# Mutating a minibinder against a glyoxalase-family protein

The target is a glyoxalase/bleomycin resistance/extradiol dioxygenase family protein from Chloroflexota: MTTEQTSSVTYPNLVPSIVVRDVPATLEWFNKLGFATVFTMPGPDGSIVHAEVARDADTRLMLGPDSWGHTPGSTGMSLYIKADGSVDAYHDRVTAAGIAVTEPLTDQFWGDRTFTVEHPDGYRFTFWEHVRDVSPEEMQRAMAQMASS

The starting binder has 93 residues: GVRVIATDKGVTSYPYDVGGPVPAGGVLTDQELEWLKKIADQVKNNPEVRHQTARNVVKEYLDMVKPDYDVEVDVYRDKDGDVIIIVDLRPKQ

This is the structural model for those sequences.
Amino acid sequence: MTTEQTSSVTYPNLVPSIVVRDVPATLEWFNKLGFATVFTMPGPDGSIVHAEVARDADTRLMLGPDSWGHTPGSTGMSLYIKADGSVDAYHDRVTAAGIAVTEPLTDQFWGDRTFTVEHPDGYRFTFWEHVRDVSPEEMQRAMAQMASS
Amino acid sequence: GVRVIATDKGVTSYPYDVGGPVPAGGVLTDQELEWLKKIADQVKNNPEVRHQTARNVVKEYLDMVKPDYDVEVDVYRDKDGDVIIIVDLRPKQ
């Protein structure tokens, strides 16, 4: 008896799920961020009641409508997502596609270069590239400087 | 109550478990029965999708549109990749 272990399917360990007011519009918004629509599930009336978007094998989100007793919006959670390649090039592609940036490209004191976008329902996405290693000592000094300003 | 079993190939609905009377026309509409088949087909054709996602979607919808029933949903993928959806609907007290 031989049982072969074959798995051609992987699913990320962490897949954020968000509720949105307009599922088709949100899929277009994610497409402009380079996330492809990889799965949709219709309800009995044909409307989209569940969707999944992915930029790569590790970067995937689920989303669904607010019509089933769920409230859109984030109360303090944001997503910190590695940029697709260079953060500068990614930022340029995203803005050229029509996405407004709510926090500009910035070298952060912790060594990442980031920009932030916001979905119309208030979900914040910060894209990062690591550009400099910062020692714990440098980090503590930078944080002390900011607190004294 | 009623049990519904759906795969991409078909759907069967029948009286199941003890519980109050079952409507003569069944609990799920023809549109809902066809919908379960479509869900099973879509999950089968998308192996990366977790079957719990389909379970949650089906349960959430049916809880909303069948408020007079306690709904339990199970979805699983067998070793051949086929997807089976089982829905139990029991009248509430």

Two binder helices and their connecting loop cover target strands carrying Phe39, Met41, His50 and Arg60, along with loops bearing Tyr11, Pro44 and Trp68. All structures and binding outcomes here come from computation, not from an assay. Each candidate is compared with the parent, the best design so far.

## Candidate 1

Do serine in place of Gln42, tryptophan in place of Glu48 and phenylalanine in place of Arg50 improve binding, or are they a liability?

Result: They are a predicted liability. Binder position 48 trades a salt bridge with target Arg60 for packing on target Val9, and the short serine loses contact with target Pro42. The new phenylalanine keeps contact with target Tyr11.

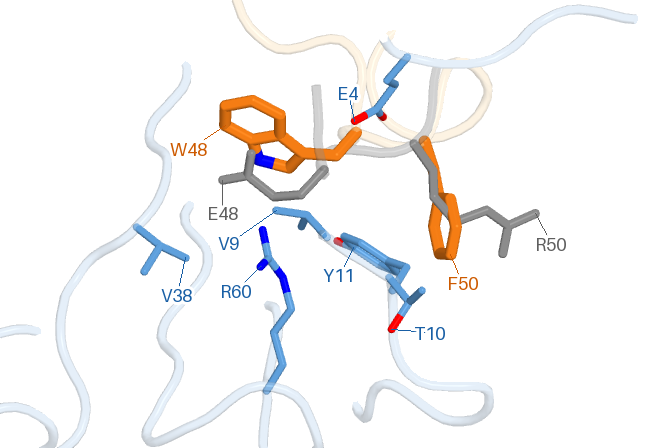
Tryptophan in place of Glu48 and phenylalanine in place of Arg50 near target Val9, Tyr11 and Arg60, with old side chains gray, new ones orange and target residues blue. Only one of the repeated predictions is pictured each time, with dashes for its possible hydrogen bonds; the text follows the consensus of the predictions, so the two can differ.

## Candidate 2

Suppose someone swapped in glycine in place of Asn46, glutamate in place of Val49 and tyrosine in place of Glu60. Would that be an upgrade?

Result: No, the prediction is more of a wash, and the parent stays. The pose shifts, and binder positions 46 and 49 leave target Phe39. The tyrosine hydrogen-bonds to the backbone of target Ser67 instead of to target His70, so gains may offset losses.

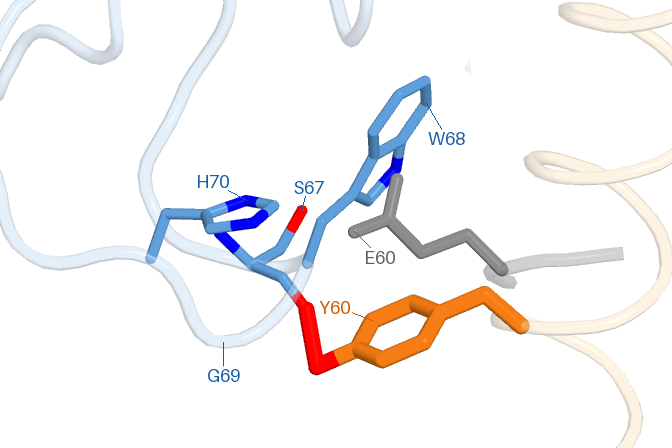
Tyrosine in place of Glu60, with target Ser67, Trp68 and His70.

## Candidate 3

Verdict on lysine in place of Glu48 and histidine in place of Glu60?

Result: Predicted to be detrimental. The lysine replaces a salt bridge with a like charge that only grazes target Arg60. The histidine loses the glutamate's contacts with target Trp68 and His70.

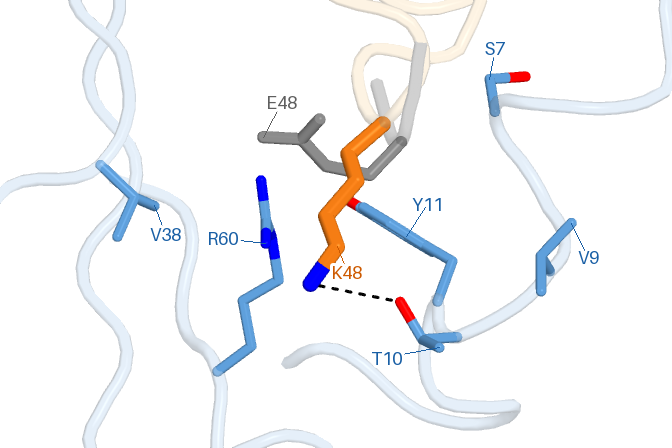
Lysine in place of Glu48, with target Tyr11 and Arg60.

## Candidate 4

How does predicted affinity change with threonine in place of Val43, proline in place of Glu48 and isoleucine in place of Val49?

Result: It holds steady, so the parent is kept. The salt bridge to target Arg60 disappears, but the isoleucine reaches target Tyr11 and Met62. Binder Gln42 and Arg50 also gain hydrogen bonds, which may compensate.

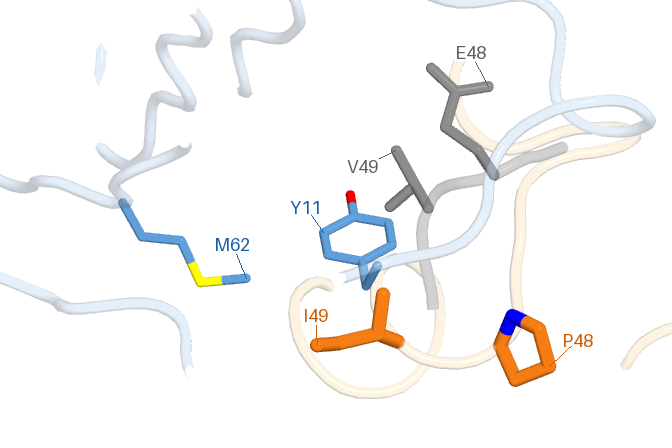
Isoleucine in place of Val49 and proline in place of Glu48 near target Tyr11 and Met62, with the old binder overlaid on the new pose.

## Candidate 5

Is this binder improved by tyrosine in place of Trp35, methionine in place of Glu48 and leucine in place of Thr53?

Result: It appears not; predicted binding worsens sharply. No reliable complex emerges. In the parent, binder Trp35 lies against target Gly43 and Pro44 and hydrogen-bonds to the backbone of target Pro42, a fit tyrosine may not reproduce. The other mutations remove the Arg60 salt bridge and alter a residue touching target His50, so the cause is unresolved.

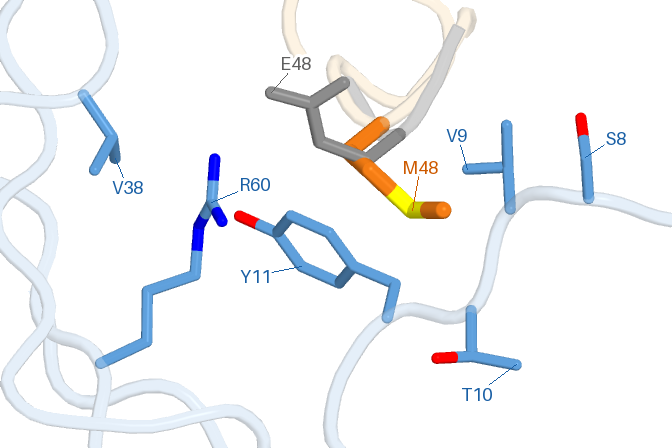
Methionine in place of Glu48, overlaid on the parent's pose near target Tyr11 and Arg60.

## Candidate 6

Should methionine in place of Gln31, valine in place of Trp35 and methionine in place of Gln42 go into affinity maturation?

Result: No; they seem to undermine predicted binding severely. The binder's placement becomes uncertain. All three original residues touch the target's Pro42–Pro44 stretch, and neither replacement side chain can donate the hydrogen bonds that binder Gln31 and Trp35 make to its backbone.

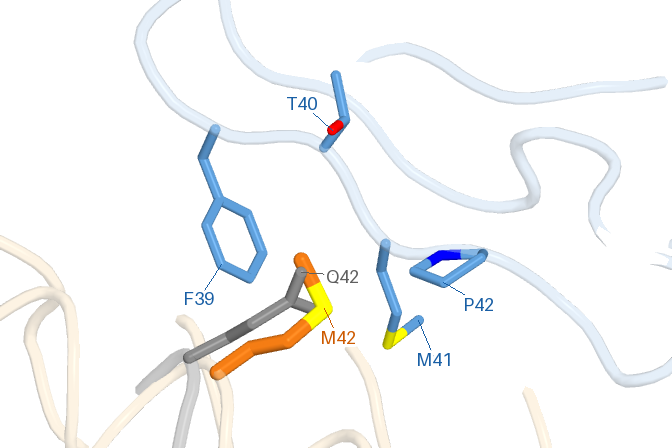
Methionine in place of Gln42, with target Phe39 through Pro42.

## Candidate 7

Do arginine in place of Pro47 and glutamate in place of Arg50 help binding or hinder it?

Result: They are expected to hinder it. Binder position 47 loses its packing on target Val9, and removing proline may loosen the loop. The glutamate still touches target Tyr11, though with the opposite charge.

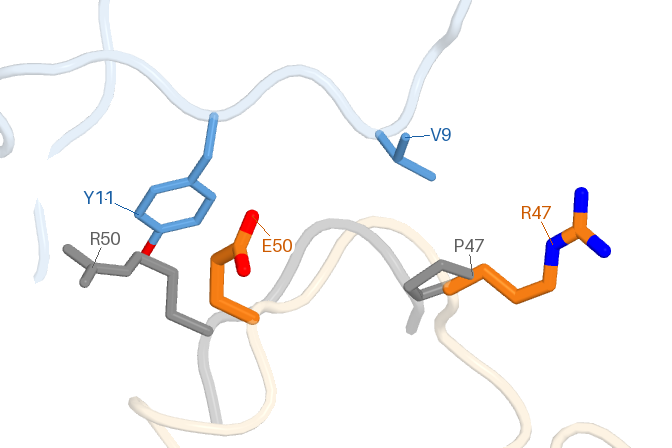
Arginine in place of Pro47 and glutamate in place of Arg50, with target Val9 and Tyr11.

## Candidate 8

Would phenylalanine in place of Ile39 and glutamate in place of Val49 be an upgrade?

Result: No, a large predicted downgrade. The complex cannot be modelled convincingly. The original residues rest on target Met41 and Phe39, respectively. Candidate 2 tolerates the same glutamate, which casts suspicion on the bulky ring, although that candidate has other mutations and a shifted pose.

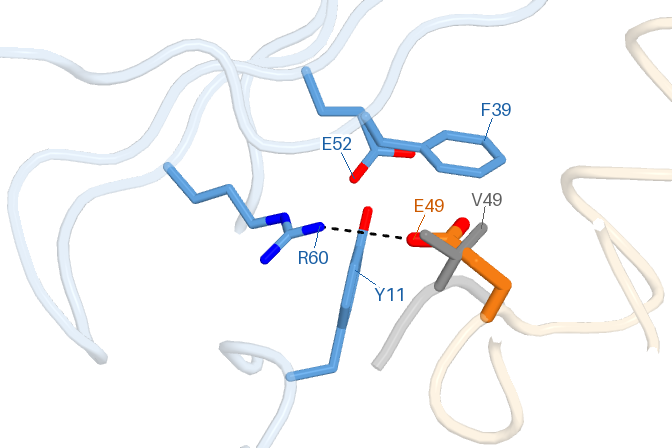
Glutamate in place of Val49, with target Phe39, Glu52 and Arg60.

## Candidate 9

Verdict on lysine in place of Ala54 and arginine in place of Glu60?

Result: Detrimental, by prediction. The lysine adds packing on target Phe39, Met41 and His50 and a salt bridge to target Glu52. However, binder Thr53 loses target His50, and position 60 loses target His70. New contacts do not guarantee a gain.

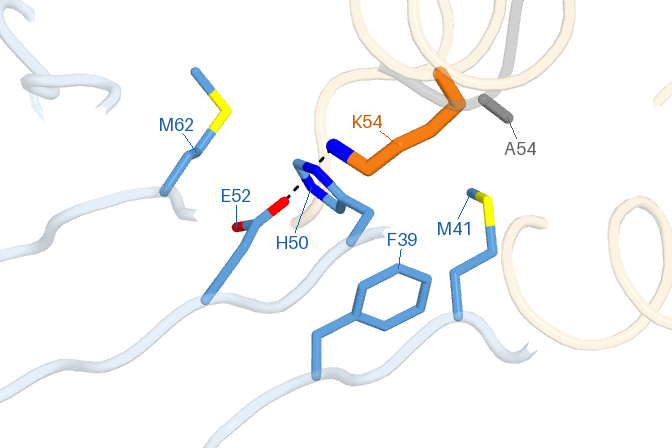
Lysine in place of Ala54, with target Phe39, Met41, His50 and Glu52.

## Candidate 10

Describe the change in predicted affinity from phenylalanine in place of Val49, methionine in place of Arg50 and serine in place of Thr53.

Result: It falls. The ring spreads from target Phe39 onto Met41, His50 and Glu52, and the methionine keeps contact with target Tyr11. The serine, lacking threonine's methyl group, only brushes target His50.

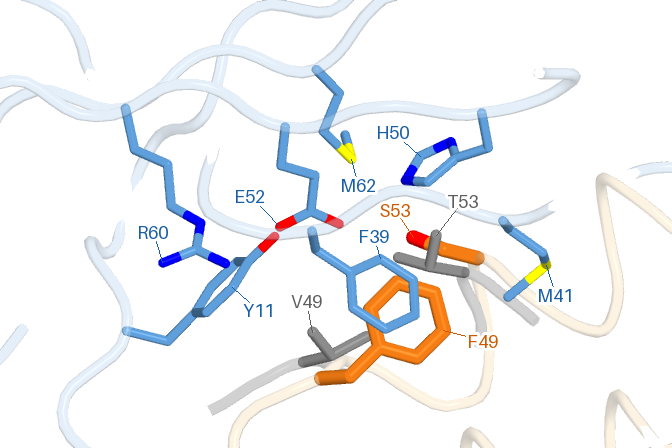
Phenylalanine in place of Val49 and serine in place of Thr53, with target Phe39, His50 and Glu52.

## Candidate 11

Is the binder improved by asparagine in place of Gln42, valine in place of Ala54 and lysine in place of Glu60?

Result: It appears not; predicted binding is unchanged, as is the parent. The asparagine hydrogen-bonds to the backbone of target Thr40, and the valine settles onto target Met41. The lysine keeps target Trp68 but loses His70, so that hydrogen bond seems dispensable here.

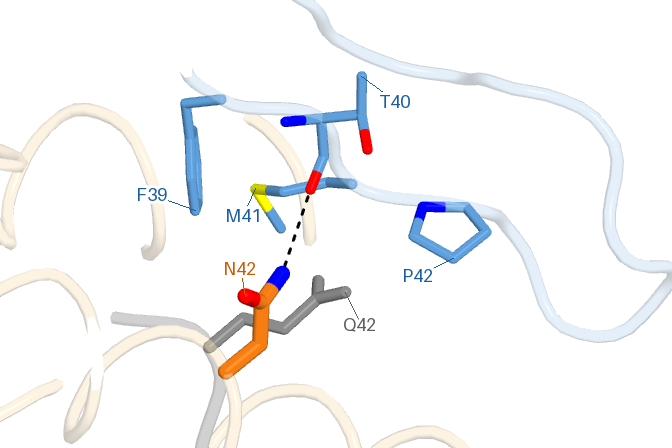
Asparagine in place of Gln42, with target Thr40 and Pro42.

## Candidate 12

Should threonine in place of Ile39, phenylalanine in place of Val49 and leucine in place of Met64 go into affinity maturation?

Result: Optional; predicted binding seems unaffected, and they are left out. All three keep their target partners: Met41, Phe39 and Trp68, respectively. The ring is tolerated here, suggesting that the mutations at binder positions 50 or 53 account for candidate 10's decline.

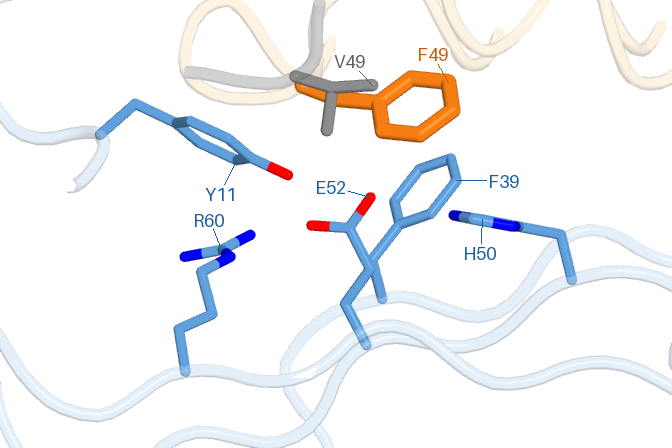
Phenylalanine in place of Val49, with target Phe39, His50 and Glu52.

## Candidate 13

Do phenylalanine in place of His51 and asparagine in place of Gln93 improve binding, or are they a liability?

Result: They improve predicted binding, and this becomes the parent. Neither original residue has a lasting target contact, but the phenylalanine packs on target Gln5. Binder Glu48 gains target Val38 and Phe39, and binder Gln42 hydrogen-bonds to the target's Thr40 backbone, while binder Asn46 leaves Phe39. The asparagine stays off the target, making the ring the likelier contributor.

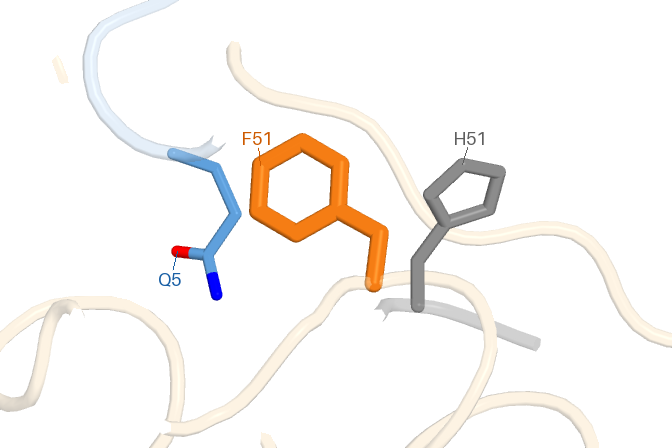
Phenylalanine in place of His51, with target Gln5.

## Candidate 14

Suppose someone introduced lysine in place of Glu32 and glutamine in place of Glu60. Would that be an upgrade?

Result: No, a steep downgrade is predicted. The lysine packs on target Pro44, but the glutamine loses target His70. The contacts just gained by binder Gln42 and Glu48 also vanish. Other candidates tolerate losing His70, so that alone hardly explains the drop.

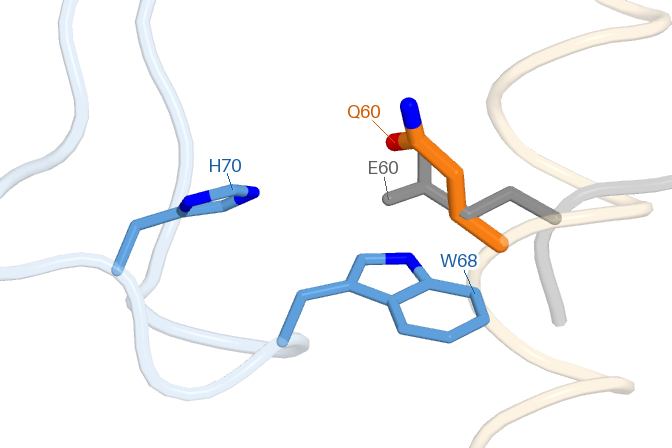
Glutamine in place of Glu60, with target Trp68 and His70.

## Candidate 15

Verdict on isoleucine in place of Gln42 and isoleucine in place of Val57?

Result: Neutral in the prediction, so the parent stays. Binder position 42 exchanges its hydrogen bond to target Thr40 for packing on target Pro42. The larger residue at 57 touches target Met41 and Trp68 as well as His50, perhaps balancing that loss.

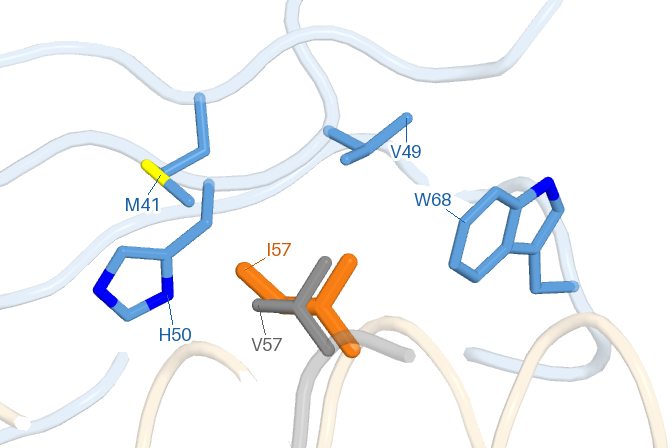
Isoleucine in place of Val57, with target Met41, His50 and Trp68.

## Candidate 16

How does predicted affinity respond to isoleucine in place of Tyr61, tyrosine in place of Met64 and leucine in place of Arg77?

Result: It rises, and all three are kept. The isoleucine adds target Val49 to its contacts with Pro44 and Trp68, while the tyrosine covers target Trp68 and Gly69. Binder Val65 also joins Trp68 as Glu60 leaves it, and the leucine's backbone hydrogen-bonds to target Thr2. Nonpolar packing around the tryptophan plausibly helps, though no mutation is isolated.

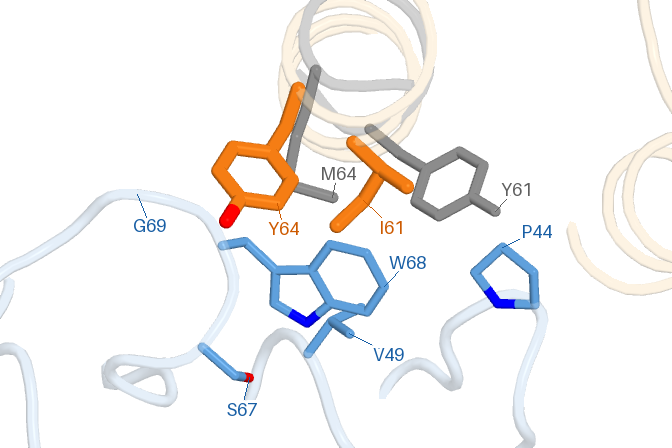
Isoleucine in place of Tyr61 and tyrosine in place of Met64, with target Pro44, Val49, Trp68 and Gly69.

## The resulting design

Candidate 16 is the best overall, with a confidently modelled interface and far better predicted binding than the start. It carries Phe51, Ile61, Tyr64, Leu77 and Asn93: GVRVIATDKGVTSYPYDVGGPVPAGGVLTDQELEWLKKIADQVKNNPEVRFQTARNVVKEILDYVKPDYDVEVDVYLDKDGDVIIIVDLRPKN

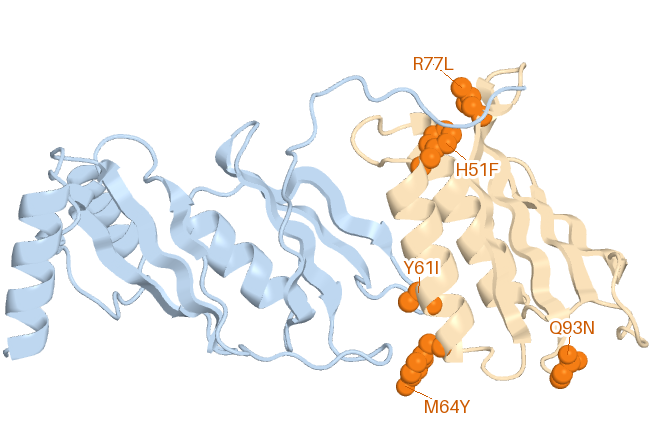
The final complex, with the target pale blue, the binder pale orange and mutated side chains as orange spheres.

## What does this target want from a binder?

The predictions favor binder Gln31 and Trp35 hydrogen-bonding to the target's Pro42–Pro44 backbone, with compact side chains at binder positions 39 and 57 over target Met41. They favor Glu48 opposite target Arg60, though its loss can be offset, along with Arg50 on target Tyr11 and Thr53 on target His50. The predicted gains come with an aromatic ring at binder position 51 beside target Gln5, and with a branched nonpolar residue at 61 and an aromatic one at 64 around target Trp68.

Binder positions 42, 49 and 60 accept some substitutions, depending on the accompanying mutations. The predictions argue against replacing binder Trp35, Arg50 or Thr53, putting a bulky ring at 39, or facing target Arg60 with a positive charge. Because every candidate combines mutations, each of these preferences is an inference.